The binder covers a patch of helices and loops on an acetyltransferase, from the group that includes the N-acetylases of ribosomal proteins. The patch is rich in charged side chains, with a few alanines among them that leave room for a partner to pack close to the backbone.

The target sequence is: MQSIEIKAPLTLTTERLRLRQFTEADLPDYAKMLADDEVMRYMANGQGYDLDAAWKSLALMLGHWRLRGYGLWALEEIESGRLLGRAGLYYPQGWPGMEIGWLLRRASWGQGYAYEAAQAIREVAYSHVGASSLVSLIHPMNARSRRVAEKLGGKACKKLEIQQKQVLLYSIPRS

The starting design, a 79-residue minibinder that meets this surface with two helices, is: SKEELKKILEKQLKSLKEEINKYEDAIDEQVEKWFEAKKNGASEKKIEQIKANKEDLYDELFLVQKEYNEVKKEYKKLQ

Binder helix 1 runs from target E79, past R82 and R105, to the target helix bearing A31, K32 and A35. Binder helix 2 lies mainly against target R106 and A107. Every structure and binding effect here is computed, so each is a plausible estimate that no experiment has checked. Each step makes substitutions in the template, meaning the best design so far, and is judged against it.

The first step is E32Y/W34L, in helix 1. Binder E32 lies against target K32 and forms a salt bridge with it, while binder W34 rests on target A35. Predicted binding is much weaker. The variant cannot be placed on the target with confidence, so there are no new contacts to read. Losing the charge pair, shrinking the tryptophan or both could be responsible.

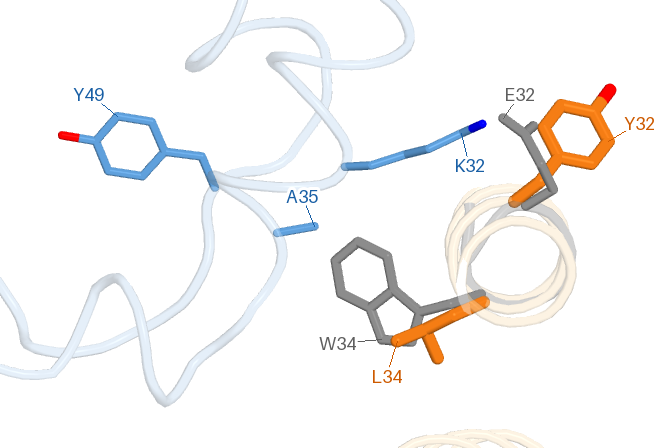
E32Y/W34L laid onto the template's pose near target K32, A35 and Y49, with old side chains in gray, new ones in orange and target residues in blue. Only one of the repeated predictions is pictured each time, with dashes for its possible hydrogen bonds; some don't hold up in repeat predictions, and the text doesn't count them.

E32D shortens the binder glutamate that pairs with target K32 by one carbon. Predicted binding is about the same, and the template is kept. D32 still forms the salt bridge but no longer packs against the lysine, which suggests that charge matters more here than side-chain length.

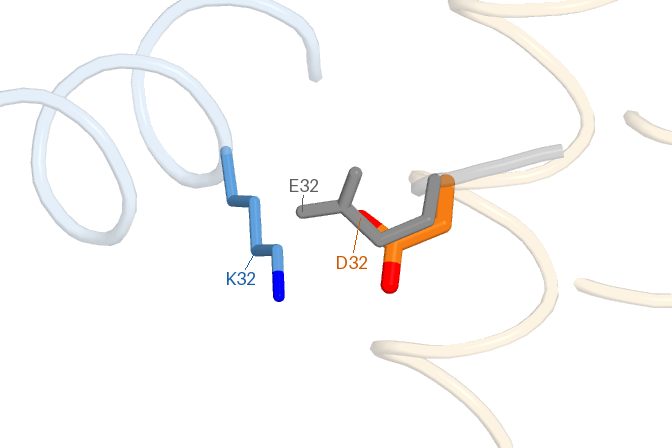
Binder E32D beside target K32.

E24L replaces a helix 1 glutamate that lies against target R82 and A107 and forms salt bridges with R82 and R105. There is no appreciable change in predicted binding, and the substitution is not adopted. L24 keeps only the packing against R82, while binder D28 picks up a salt bridge to target R105 and comes near the like-charged target D29. The salt bridges of E24 appear dispensable, here perhaps because a neighbor partly takes over.

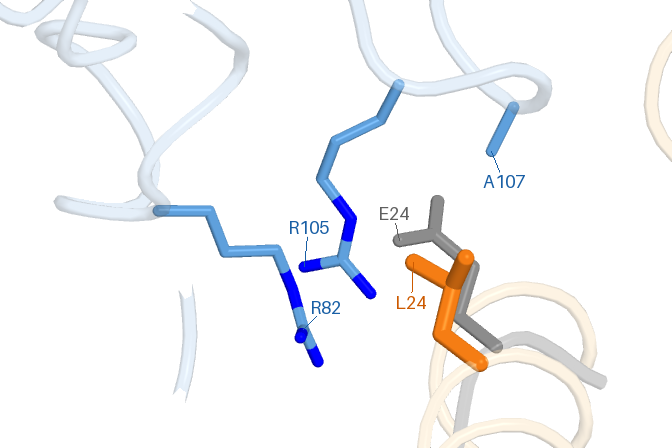
E24L with target R82, R105 and A107.

W34I/N69E alters both helices. Binder W34 sits on target A35, and binder N69 only grazes target Q111. The pair weakens predicted binding. Neither new residue holds a consistent contact with the target, and binder E24 stops packing against target R82. Isoleucine may be too short to reach A35, and its branched side chain is less suited to a helix, but the new charge at position 69 could equally be at fault.

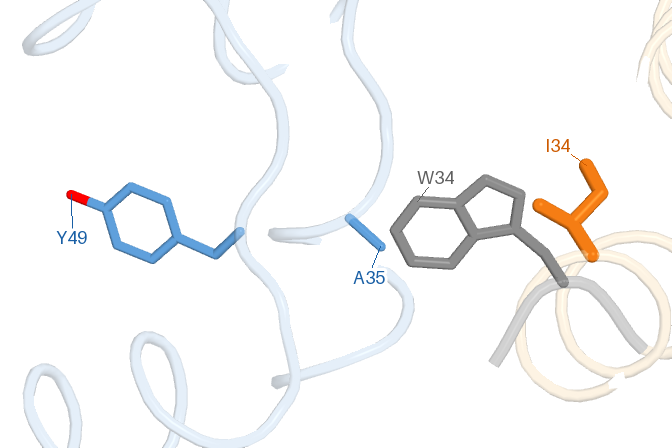
W34I with target A35 and Y49.

F35L/F62Q removes an aromatic ring from each helix. Binder F35 spreads across target A31, K32 and A35, and binder F62 leans on target R106. Predicted binding is weaker. L35 reaches only A35, and Q62 finds no lasting partner. Elsewhere, binder K51 loses its salt bridge to target D37, binder K54 moves away from R106, and binder Q65 gains packing on target Q111. Reduced nonpolar coverage is a likely cause, though it cannot be assigned to either position.

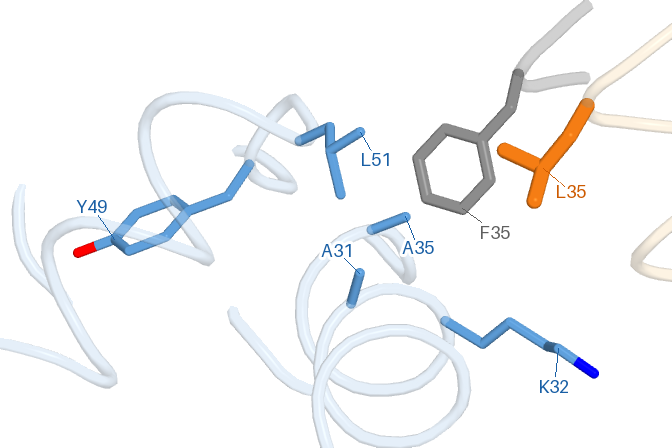
F35L with target A31, K32, A35, Y49 and L51.

E32Y now comes alone, replacing the binder glutamate that is paired with target K32. The variant is predicted to bind more weakly. Y32 makes no stable contact with the target. Binder Y58 trades its packing on target A107 for a hydrogen bond to target D36, and binder E24 loses its packing on target R82. Since aspartate is tolerated and tyrosine is not, position 32 seems to need a negative charge. The drop is smaller than with E32Y/W34L, which suggests that W34L adds to the damage in that pair.

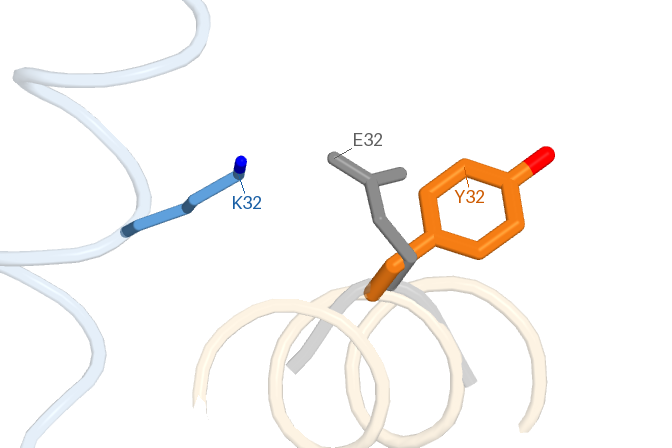
Binder E32Y beside target K32.

K54H/Q65G falls in helix 2, where K54 sits close to the similarly positive target R106 and Q65 hydrogen bonds to the backbone of target A107. Predicted binding weakens sharply, and no reliable arrangement of the complex emerges. Glycine has no side chain to make that hydrogen bond and tends to destabilize helices, which could outweigh any relief of repulsion at position 54. The histidine's own effect is unknown.

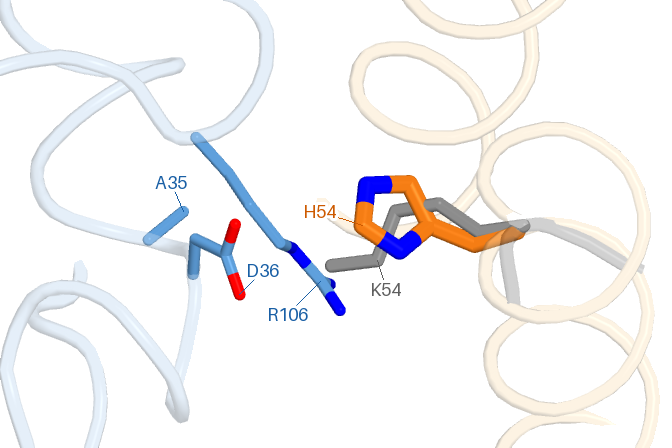
K54H laid onto the template's pose, with target A35, D36 and R106.

F35M puts a flexible side chain in place of the binder ring that covers target A31, K32 and A35. Predicted binding holds level, and the starting design remains the template. M35 covers the same residues, so reach and nonpolar character may count for more than aromaticity. Binder N69 gains a hydrogen bond to target Q111, while binder K51 and K54 part from target D37 and R106, respectively. Those same separations occur with F35L/F62Q, so they are unlikely to explain that result by themselves.

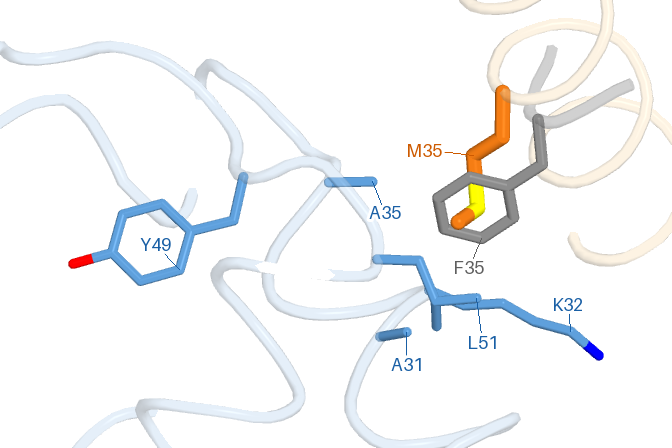
F35M with target A31, K32, A35, Y49 and L51.

E24G removes the binder side chain that meets target R82, R105 and A107. This leaves predicted binding essentially unchanged, and the template stays. G24 only brushes R105 and A107, and the interface rearranges. Binder I20 settles on target A107, binder N21 settles on target R82, and binder K17 hydrogen bonds to target Y113. Meanwhile, binder W34 leaves target A35, and binder Y58 and Q65 lose their hold on A107. The gains and losses plausibly cancel.

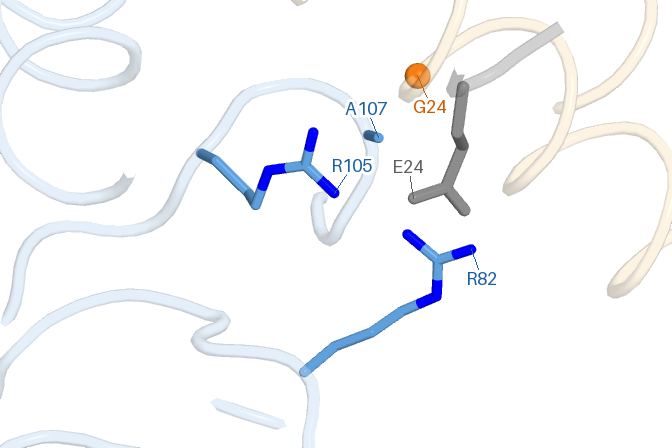
E24G with target R82, R105 and A107.

E24F exchanges the same glutamate, with its salt bridges to target R82 and R105, for an aromatic ring. Predicted binding is stronger, and this variant becomes the template. F24 packs against target R82, L84, R105 and A107. As with leucine, binder D28 pairs with R105 and approaches target D29. Binder K17 gains a hydrogen bond to target Y113, and binder W34 comes off target A35.

Arginines offer flat faces and aliphatic stems as well as charge, and together with L84 and A107 they can make a good seat for a ring. Because neither leucine nor glycine helps, the gain probably comes from filling this site, and removing the acid is not enough.

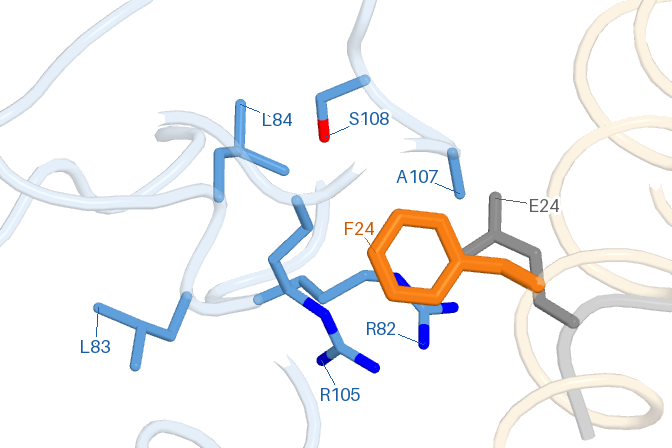
E24F with target R82, L83, L84, R105, A107 and S108.

E55Q neutralizes the helix 2 glutamate that forms a salt bridge with target R106, while preserving its shape. The result is weaker predicted binding. Q55 still hydrogen bonds to R106, but binder F62 no longer packs there, binder K54 moves off, and binder K17 loses its bond to target Y113. A neutral hydrogen bond appears to be a poor replacement for the charge pair.

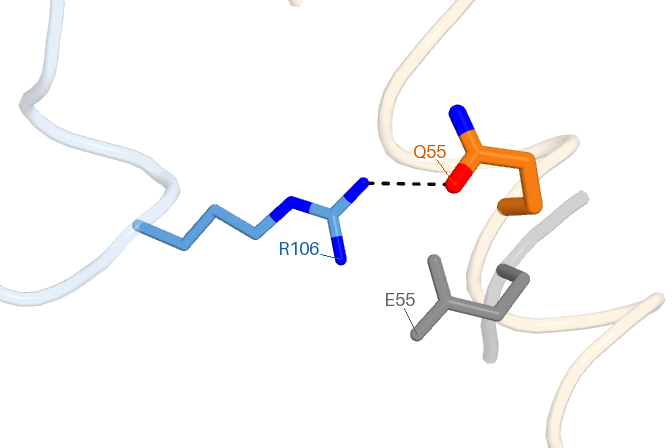
E55Q beside target R106.

K17A trims a helix 1 lysine that, in this template, forms a salt bridge with target E77 and a hydrogen bond with target Y113. Predicted binding becomes far weaker. A17 has no persistent contact, and the losses spread: binder F24 stops packing on target R105, and binder N69 loses hydrogen bonds to target Q111 and the backbone of G110. A long side chain at position 17 may anchor this end of the binder and so steady both helices.

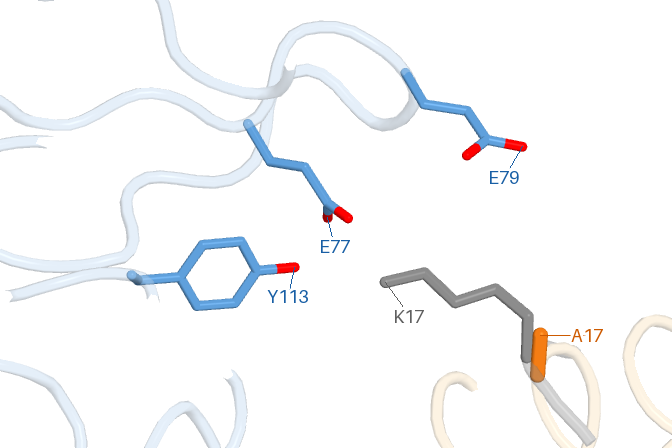
K17A with target E77, E79 and Y113.

Q65K changes the helix 2 residue that hydrogen bonds to the backbone of target A107. It strengthens predicted binding and joins E24F in the template. K65 keeps that bond, adds one to the backbone of target W109 and lies along target Q111, although binder F62 loses its packing on target R106. Backbone carbonyls at the end of a helix are good partners for a positive charge, and the lysine's ammonium group likely exploits this where the target helix gives way to a loop.

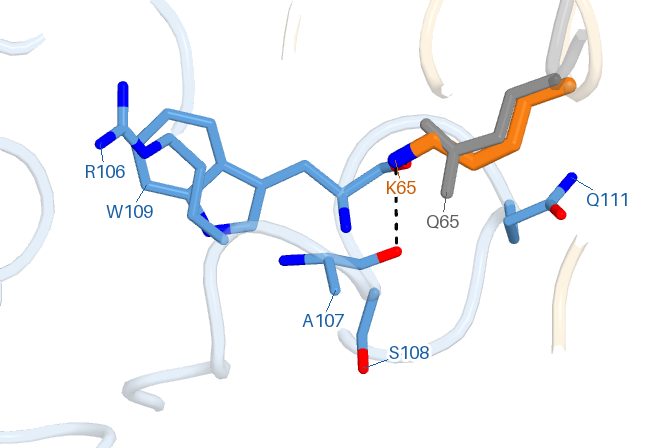
Q65K with target R106, A107, S108, W109 and Q111.

D28V/K65R changes that lysine, with its bonds to the target backbone at A107 and W109, together with an aspartate in helix 1. Binder D28 packs against target K32 and pairs with target R105, but also lies near the negative target D29. Much weaker binding is predicted, and the binder's position becomes too uncertain to assign contacts. Valine cannot keep the salt bridge, and arginine's broad head may not fit where lysine does. Either or both could explain the loss.

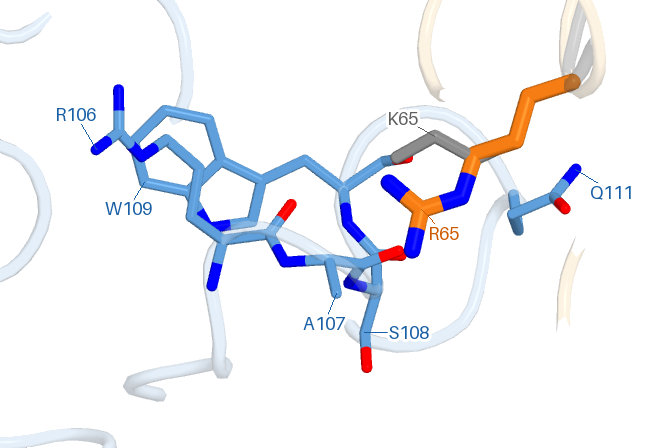
K65R laid onto the template's pose, with target R106, A107, S108, W109 and Q111.

Y68F takes the hydroxyl from a helix 2 tyrosine that just skims target Q111. Predicted binding stays much as it is, and the tyrosine is retained. F68 makes the same glancing contact, so the hydroxyl seems to contribute little at this edge of the interface.

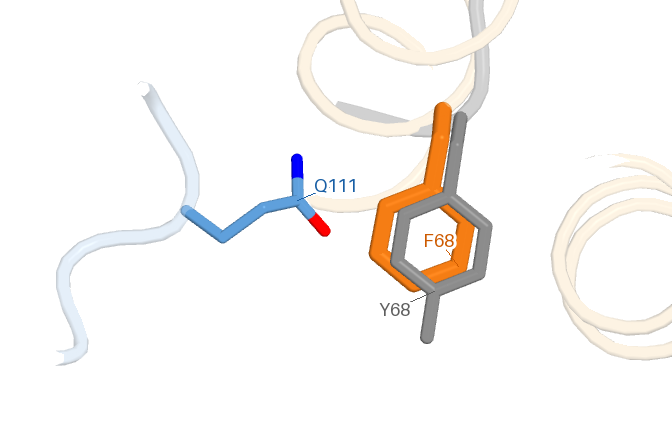
Y68F beside target Q111.

K17Y/E32D alters salt-bridging residues at opposite ends of the helix 1 contact, where binder K17 pairs with target E77 and binder E32 with target K32. Predicted binding comes out stronger, and both substitutions enter the template. Y17 hydrogen bonds to E77 and packs against target E77 and E79, while D32 preserves the bridge to K32. Binder N21 gains a hydrogen bond to target R82, and binder F35 slips off target A31.

E32D alone makes no difference in the starting design, which points to the tyrosine, though K17Y is not tested separately. Lysine and tyrosine both reach E77 where alanine cannot, and the ring may do better by adding packing to a polar contact.

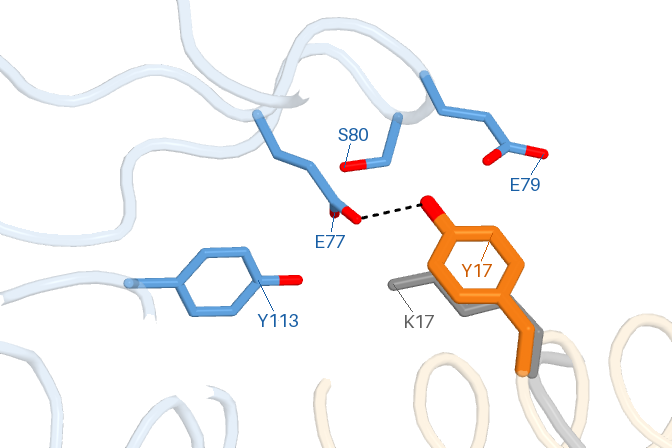
K17Y with target E77, E79, S80 and Y113.

L63A shrinks a helix 2 leucine that has no regular contact with the target. Predicted binding is about equal to the template's, so the substitution is not carried forward. A63 also stays clear of the target. Binder F62 gains packing on target R106 and W109, while binder F24 loses target L84, and these indirect shifts may offset each other.

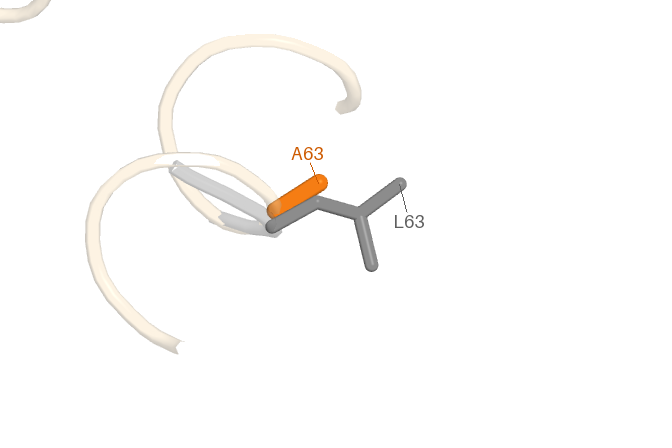
L63A, with no target residue near enough to be drawn.

The best design overall is K17Y/E24F/E32D/Q65K. Its predicted binding is much stronger than that of the starting design, and its interface is modelled with confidence.

Its sequence is: SKEELKKILEKQLKSLYEEINKYFDAIDEQVDKWFEAKKNGASEKKIEQIKANKEDLYDELFLVKKEYNEVKKEYKKLQ

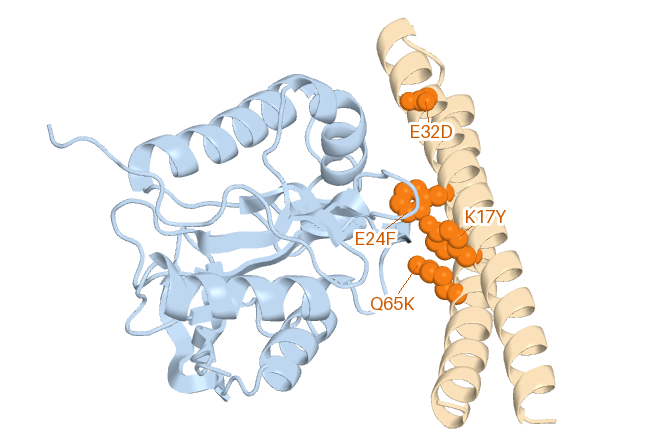
The whole final complex, with the target in pale blue, the binder in pale orange and the side chains of K17Y/E24F/E32D/Q65K as orange spheres.

On helix 1, the predictions favor an aromatic ring at binder position 24, seated among target R82, L84, R105 and A107, and a long, hydrogen-bonding side chain at 17 that reaches target E77, with tyrosine in the best design. They favor an acid of either length at 32, opposite target K32, and accept phenylalanine or methionine at 35, over target K32 and A35. On helix 2, they favor an acid at 55 for target R106 and a lysine at 65 for the backbone of target A107 and W109. Binder Y58 and L61 also cover target A107, and binder D25 pairs with target R82, though these positions are not varied.

The predictions argue against truncating binder position 17 or removing the negative charge at 32 or 55. Smaller aliphatic residues at 34, valine at 28, and glycine or arginine at 65 deserve caution too, as do their partner substitutions and F35L/F62Q, although all of that evidence comes from paired changes. Overall, the modelled surface prefers a binder that keeps its charge pairs with target K32 and R106 and lays aromatic rings against the long charged side chains around target R82 and E77.